The target was the pre-rRNA processing protein from Lotharella, possibly a single domain of it.

Target sequence: MVALFDNSVKLHILLDSSFLYYIVKNKINFFEIFNQFFNKNYILYVTECIIKEISNLKSHNKILIRFINNSTIKKLKCFHIQSYADRCITNKIKSTNLFTLATQDKLLIKTVIKFTRVISFKKKKIVVI

Starting nanobody, numbered sequentially along the chain: EVQLVESGGGLVQPGGSLRLSCTTSTSLSGLVTTGWYRQAPGKQRELVASITIIDTKEYADSMKGRFTISRDNARNTVFLEMNNLTTEDTAVYYCNAVQDLYRNNYRQYWGQGTQVTVSS

Structure prediction before any mutation:
């Protein structure tokens, strides 16, 4: 059986900081929108690099910190010494076929688009490319 | 084509344990997820447990704490350890694997199923 975006197969969605920041800045009801769009058939991931990046923000956004600490979001360990969050994400996507990337970063999209589908917001609506 | 062969099913008393095995015809590193589903008579097939290529695991809520999924990449085998079984666990258990063909275009494979019967 060939499944091309099969509802019975969960998406494993890796979230980057640009995507998370967009959600908070625009006060998007993320879980309602994602549950409706993907029929609840997804698992969310953030890396330690993203958590550290967000924790080091000057503004220290409490809503963003609460969002990434949600127990339904899986936290991935990063086993690298000198990598930044975008390189960590790119390496995970290239090393395995597991992830779909959620990002607003156009340069990151260009880097990964030949390896995986990408989820973005455009005018507060989900777009999959 | 990926072939999946289950083993380890059988008859067990309530409170007992079983270990199911699923051997894949291809490397587990080529499969983004593998896992177990079950179907009792007159019910829909439901997820029991799944494990990803990076060892992240999911369990259905009713199986948490009683069932453990694991894999052995060297033997191309996925296991389901089932403990403290009840009659409600009686079902055919199916191995499932998901292959990414290109950019999250998935293909699923199913085993033939193995019967687990829990009765006194």
């Amino acid at each position: 059986m060939v499944a091309l975006f099969d509802n019975s197969v969960k998406l494993h969605i890796l979230l980057d900081s640009s995507f998370l920041y967009y959600i908070v800045k625009n006060k998007i009801n993320f879980f309602e929108i994602f549950n409706q769009f993907f029929n609840k058939n997804y698992i969310l991931y953030v890396t330690e690099c993203i958590i550290k990046e967000i924790s080091n923000l000057k503004s220290h956004n409490k809503i963003l910190i609460r969002f990434i600490n949600n127990s339904t979001i899986k936290k991935l360990k990063c086993f690298h010494i000198q990598s930044y969050a975008d390189r960590c994400i790119t390496n995970k996507i290239k090393s395995t076929n597991l992830f779909t990337l959620a990002t607003q970063d156009k340069l990151l999209i260009k880097t990964v688009i030949k390896f995986t589908r990408v989820i973005s917001f455009k005018k507060k609506k989900i777009v999959v490319i | 084509e990926v072939q999946l062969v289950e083993s380890g099913g059988g008859l067990v008393q309530p409170g007992g344990s079983l270990r199911l095995s699923c051997t894949t015809s291809t490397s587990l590193s080529g499969l983004v997820t593998t896992g177990w589903y079950r179907q009792a008579p007159g019910k829909q097939r439901e997820l029991v447990a799944s494990i990803t290529i990076i060892d992240t695991k999911e369990y259905a809520d009713s199986m948490k704490g009683r069932f453990t999924i694991s894999r052995d990449n060297a033997r191309n085998t996925v296991f389901l350890e089932m403990n403290n079984l009840t009659t409600e666990d009686t079902a055919v258990y199916y191995c499932n694997a998901v292959q990414d063909l290109y950019r999250n275009n998935y293909r699923q494979y199913w085993g033939q199923g193995t019967q687990v019967t829990v009765s006194s």

All structures and binding outcomes described here were computed predictions rather than measurements.

The first variant was p.Val32Phe + p.Val98Thr + p.Leu101Gly. Binder Val32, in CDR1, had rested on target Asn97 and Leu98; in CDR3, Val98 had touched target Val9 and Leu101 had no consistent partner. The set was predicted to impair binding severely. No reliable complex emerged, leaving no contacts to explain the loss.

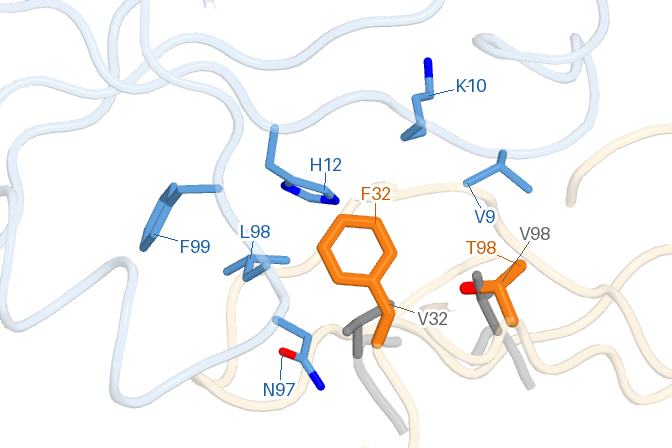
p.Val32Phe and p.Val98Thr are shown with target Val9, Asn97 and Leu98, with old side chains gray, new ones orange and target residues blue. These views use one predicted model apiece and draw its polar contacts as dashes; some don't hold up in repeat predictions, and the text doesn't count them.

In CDR2, p.Glu58Asp shortened an acid that lay against target Ile43. It was predicted to be harmless and was not kept. The aspartate retained that contact and added a salt bridge to target Lys10, without evident net benefit.

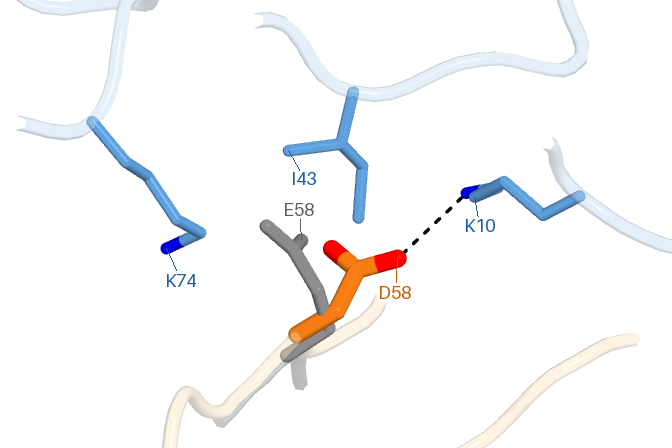
p.Glu58Asp is shown with target Lys10, Ile43 and Lys74.

Next came p.Val32Phe + p.Tyr102Trp + p.Arg103Trp. Binder Tyr102 had only grazed target Lys114, whereas Arg103 lay along target residues 113–117 and hydrogen-bonded to the backbone of Ile113, Thr116 and Ile129. This was a far poorer predicted binder, with no dependable placement. Tryptophan probably could not replace arginine's spread of hydrogen-bond donors, though the recurring binder Phe32 was also suspect.

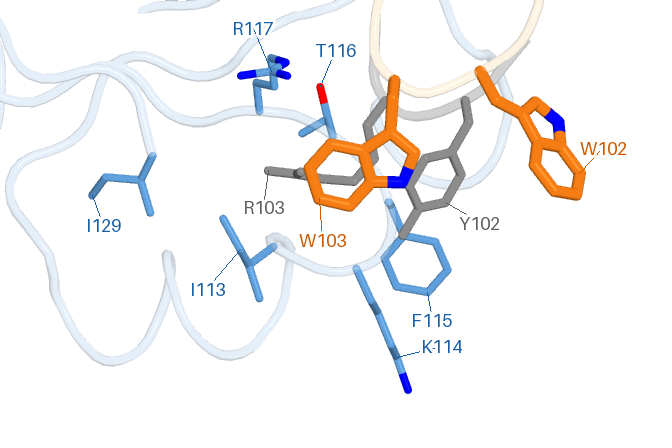
p.Arg103Trp and p.Tyr102Trp appear beside target residues 113–117 and Ile129.

The variant p.Val32Ile + p.Arg103Glu + p.Gln108Asn enlarged the same valine, reversed the arginine's charge and shortened a glutamine that contacted target Ser8 and Val9. It was predicted to bind much worse, and its position was uncertain. Glutamate cannot donate hydrogen bonds to backbone carbonyls, a plausible contributor.

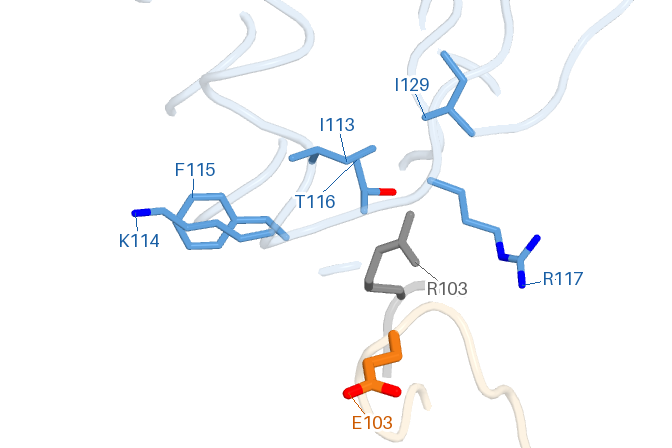
p.Arg103Glu is drawn with target residues 113–117 and Ile129.

In p.Ile53Val + p.Thr56Ile + p.Tyr106Phe, the isoleucine had touched target Leu98, the threonine had hydrogen-bonded to target Tyr45, and the tyrosine had covered target Val9 and Leu11. The combination was predicted to improve binding and replaced the start as the current lead. Binder Val53 made little contact, Ile56 lay against target Tyr45 and Lys74, and Phe106 kept the tyrosine's partners. Shedding hydroxyls may have suited these largely nonpolar contacts.

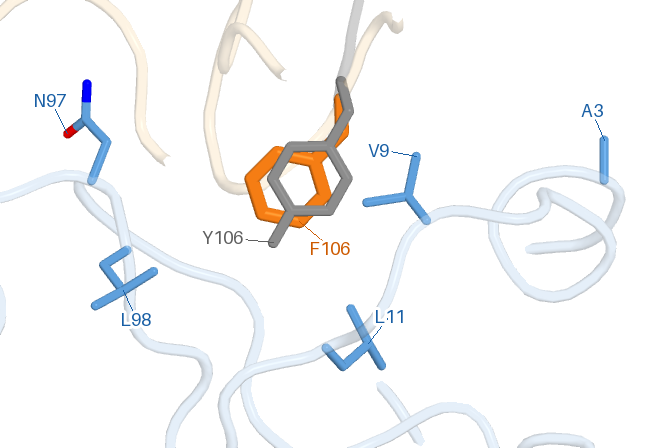
p.Tyr106Phe is shown among target Val9, Leu11 and Leu98.

The set p.Ile56Leu + p.Asn104Arg + p.Phe106Arg altered two of those new residues and an asparagine hydrogen-bonded to target Thr100, Thr116 and nearby backbone. It was expected to be a much weaker binder than the current lead. Binder Leu56 lost target Lys74 and Arg106 lost target Leu11. Both arginines found backbone hydrogen bonds, which perhaps did not repay the cost of burying their charges.

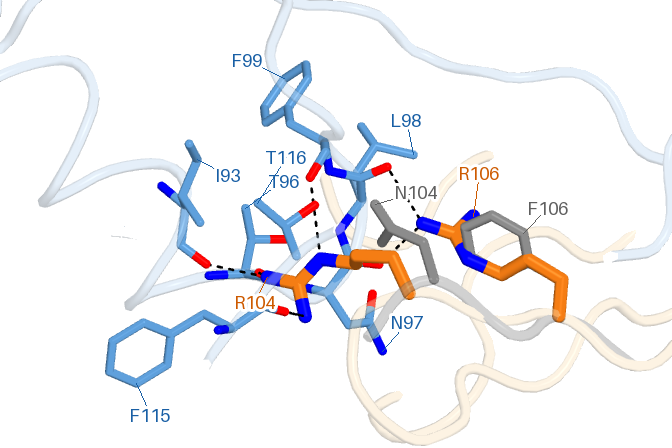
p.Asn104Arg and p.Phe106Arg appear with target Ile93, residues 96–99, Phe115 and Thr116.

On its own, p.Asn104Pro removed that same hydrogen-bonding amide and was predicted to be very harmful. Proline made only a backbone bond to target Arg117, and neighbouring binder Arg103 came away from target Lys114 and Phe115. Lost polar contacts and a constrained loop likely outweighed a new salt bridge between binder Asp100 and target Arg117.

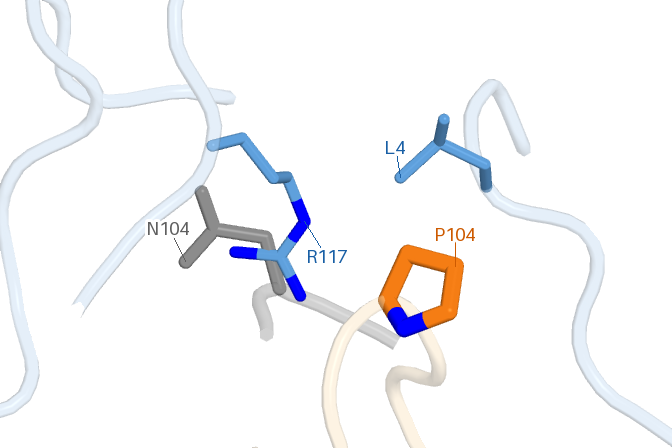
p.Asn104Pro is shown near target Leu4 and Arg117, with the old binder overlaid on the new pose.

With p.Val32Asp + p.Arg103Lys + p.Asn104His, the mutations fell on the valine beside target Leu98 and the CDR3 pair around target Thr116. Predicted binding was about unchanged, and the current lead stayed. Binder Asp32 kept the valine's partners, Lys103 bonded to the backbone of target Ile113, and His104 bonded to target Thr100. Retaining a cation and hydrogen-bond donors may explain the tolerance.

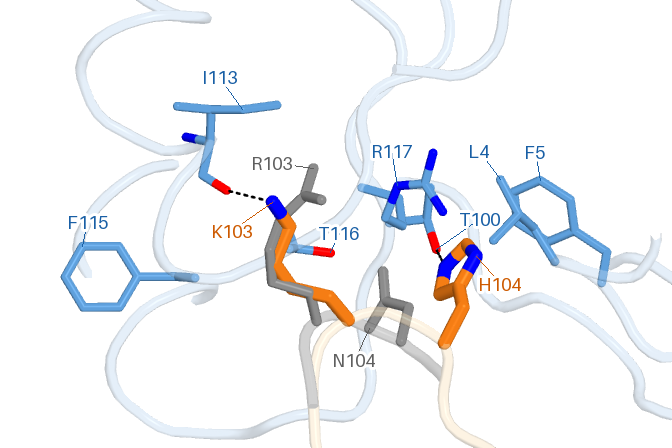
p.Arg103Lys and p.Asn104His are drawn with target Phe5, Thr100, Ile113, Thr116 and Arg117.

The single mutation p.Thr33Glu replaced a CDR1 residue that only brushed target His12 and Leu98. A better predicted binder resulted and became the current lead. The glutamate formed a salt bridge with target Lys10 and a hydrogen bond with His12, while binder Ser50 also bonded to that lysine. The longer, acidic side chain apparently reached partners that threonine had left unused.

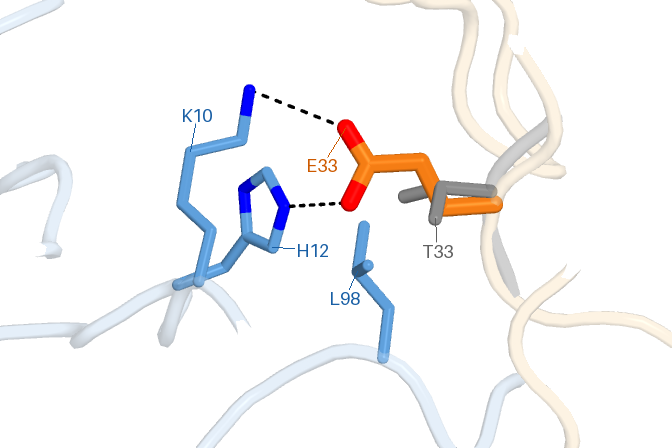
p.Thr33Glu appears with target Lys10, His12 and Leu98.

Then p.Glu33Ser + p.Val53Ile + p.Phe106Tyr exchanged that glutamate and restored the starting residues near target Leu98 and Val9. The variant was predicted to bind worse. Binder Ser33 had no stable partner, Ile53 touched target Thr96, and Tyr106 traded target Leu11 for a backbone bond to Leu98. Losing the links to target Lys10 was a likely cause.

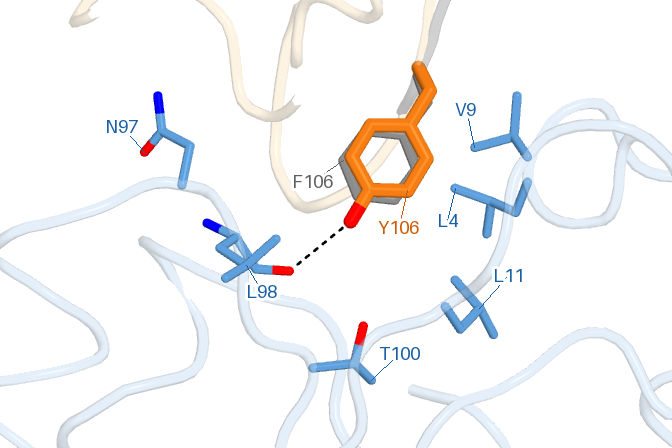
p.Phe106Tyr is shown with target Val9, Leu11 and Leu98.

Before p.Ser50Gly + p.Thr52Val + p.Phe106Trp, the serine had bonded to target Lys10, the threonine had touched target Leu98, and the ring had sat on target Val9 and Leu11. Together they were predicted to impair binding greatly. No trustworthy arrangement was found, so crowding by tryptophan remained only a guess.

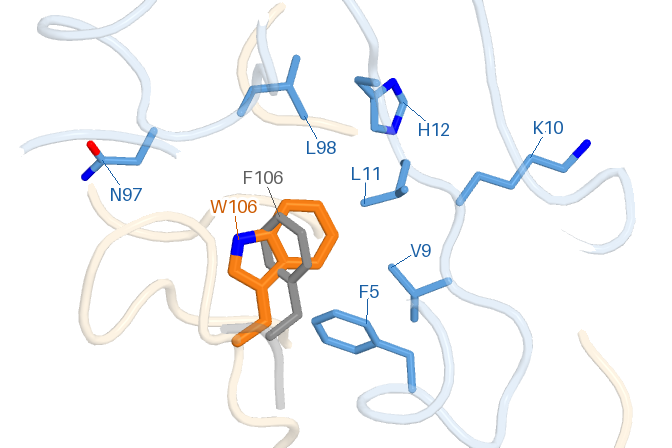
p.Phe106Trp is drawn among target residues 9–12, Asn97 and Leu98.

The variant p.Ile54Phe + p.Arg103Asn + p.Asn104Tyr changed an isoleucine on target Leu98 and Phe99, along with the CDR3 pair bonded around target Thr116. It was expected to be a far weaker binder and could not be placed reliably. Disrupted CDR3 hydrogen bonding was a possible reason.

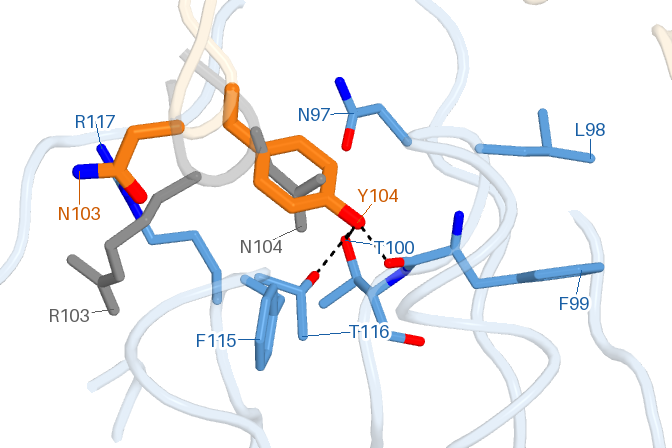
p.Asn104Tyr and p.Arg103Asn appear with target residues 97–100 and 115–117.

In p.Glu33Thr + p.Thr52Tyr + p.Phe106Tyr, the old residues had engaged target Lys10 and His12, Leu98, and Val9 and Leu11, respectively. These mutations were predicted to be strongly harmful, and the binding geometry was unresolved. Binder Thr33 and Tyr106 had both been accommodated in the start, so bulky Tyr52 may have compounded the loss of the salt bridge.

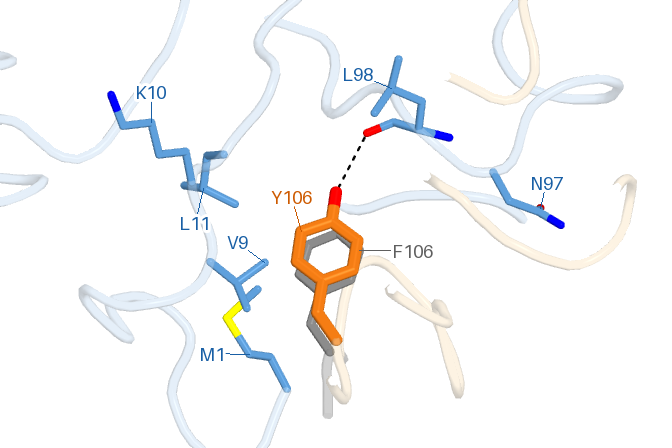
p.Phe106Tyr is shown beside target Val9, Lys10, Leu11 and Leu98.

The combination p.Glu58Asp + p.Asp100Asn + p.Tyr102Glu replaced a glutamate contacting target Ile43 and Lys74, an aspartate against target Asn97, and a tyrosine with no lasting contact. It was predicted to bind better and became the current lead. Binder Asp58 paired with target Lys10 instead of Lys74, Asn100 hydrogen-bonded to both side chain and backbone of target Asn97, and binder Glu102 stayed free. Since p.Glu58Asp alone had been neutral in the start, the new amide seemed the likeliest contributor, although it was never isolated.

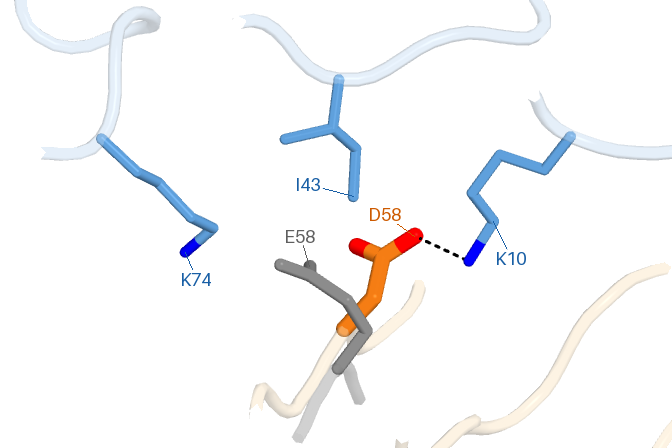
p.Glu58Asp is drawn with target Lys10, Ile43 and Lys74.

Next, p.Thr52Ile + p.Ile54Val + p.Arg103Asn altered two residues on the target's Leu98 patch and the backbone-binding arginine. The result was a much poorer predicted binder. Both new CDR2 residues still met the target, but binder Asn103 held no consistent contact, suggesting that it was too short. Binder Ser50 also lost its bond to target Lys10.

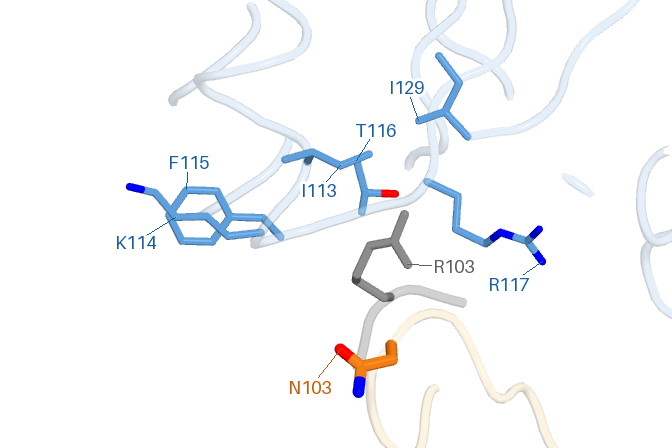
p.Arg103Asn appears with target residues 113–117 and Ile129.

The mutations p.Glu33Gln + p.Asp58Phe + p.Asn100Asp replaced both acids paired with target Lys10 and the amide bonded to target Asn97. They were predicted to impair binding sharply. Binder Gln33 still bonded to target His12, and Phe58 lay against target His12, Ile43 and Lys74. The added nonpolar contact apparently could not offset the lost salt bridges and hydrogen bonds to target Asn97.

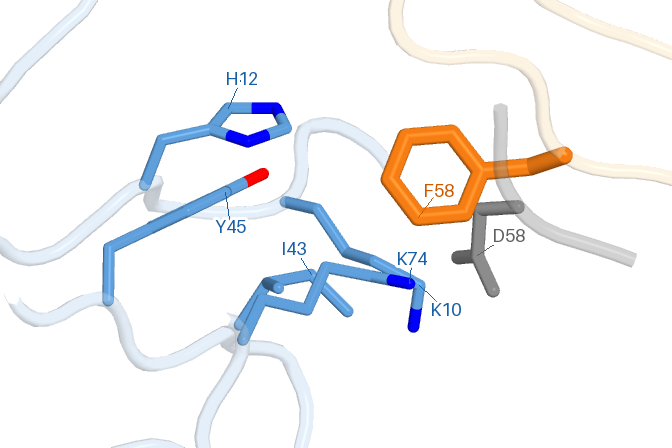
p.Asp58Phe is shown with target Lys10, His12, Ile43 and Lys74.

Alone, p.Arg103Phe put a ring where arginine had bonded to the backbone of target Ile113, Thr116 and Ile129. The variant was expected to be a weaker binder. Phenylalanine still touched target Lys114 and Phe115 but made none of those bonds, implying that packing was only part of arginine's contribution.

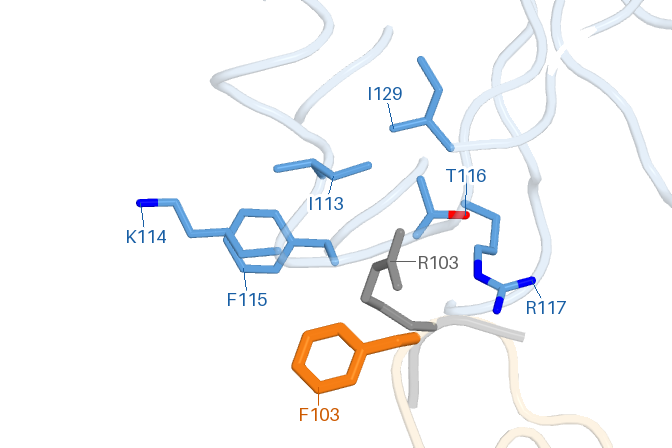
p.Arg103Phe is drawn beside target residues 113–117 and Ile129.

In CDR2, p.Val53Ile + p.Ile54Val + p.Ile56Thr changed a valine skimming target Thr96, an isoleucine on target Thr96, Leu98 and Phe99, and another on target Tyr45 and Lys74. The variant was predicted to bind about equally well and was not adopted. Binder Ile53 picked up target Leu98 as Val54 released it, and Thr56 regained its bond to target Tyr45. This tolerance hinted that p.Tyr106Phe had mattered more than its earlier companions at positions 53 and 56.

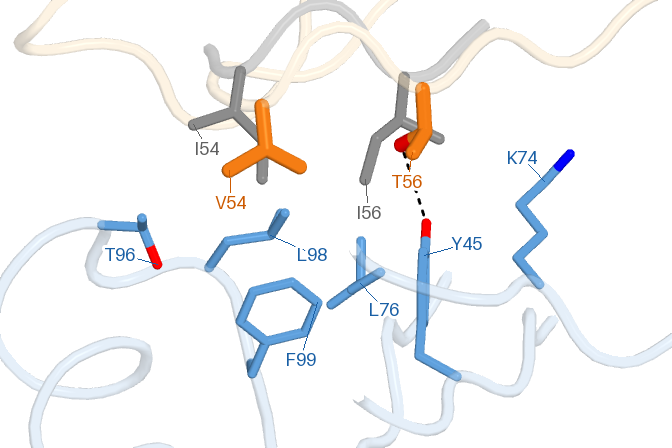
p.Ile56Thr and p.Ile54Val appear with target Tyr45, Lys74, Thr96, Leu98 and Phe99.

The best design overall carried p.Thr33Glu + p.Ile53Val + p.Thr56Ile + p.Glu58Asp + p.Asp100Asn + p.Tyr102Glu + p.Tyr106Phe. It was predicted to bind far better than the start, with a confidently modelled interface.

Final sequence: EVQLVESGGGLVQPGGSLRLSCTTSTSLSGLVETGWYRQAPGKQRELVASITVIDIKDYADSMKGRFTISRDNARNTVFLEMNNLTTEDTAVYYCNAVQNLERNNFRQYWGQGTQVTVSS

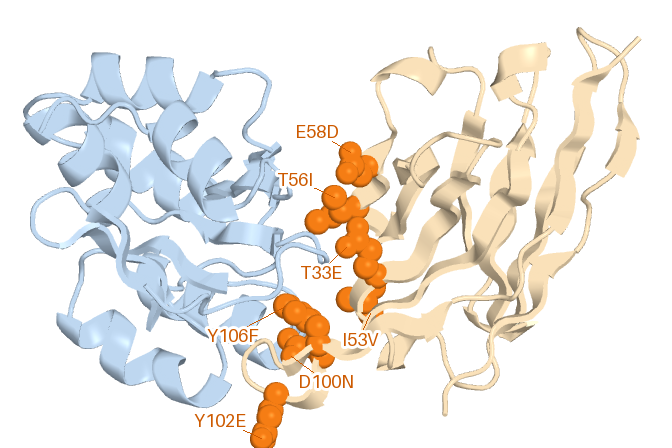
The whole final complex is shown with the target pale blue, the binder pale orange and side chains that differ from the start as orange spheres.

For this target, the predictions favored an acid at binder position 33 facing target Lys10 and His12, supported by binder Ser50 and Asp58. In CDR3 they favored a neutral amide at 100 for target Asn97, a long cationic donor at 103 for the backbone around target Ile113, and a compact hydrogen-bonding residue at 104 for target Thr100. Phenylalanine at binder 106 suited target Val9 and Leu11, while modestly sized side chains at binder 52–56 covered target Leu98, Phe99 and Tyr45 with some latitude.

The clearest things to avoid in the binder, each predicted to be harmful alone, were phenylalanine at 103 and proline at 104. On the less certain evidence of combined mutations, the predictions also disfavored removing the acid at 33, short or acidic residues at 103, aromatics at 32 or 52, and arginine or tryptophan at 106.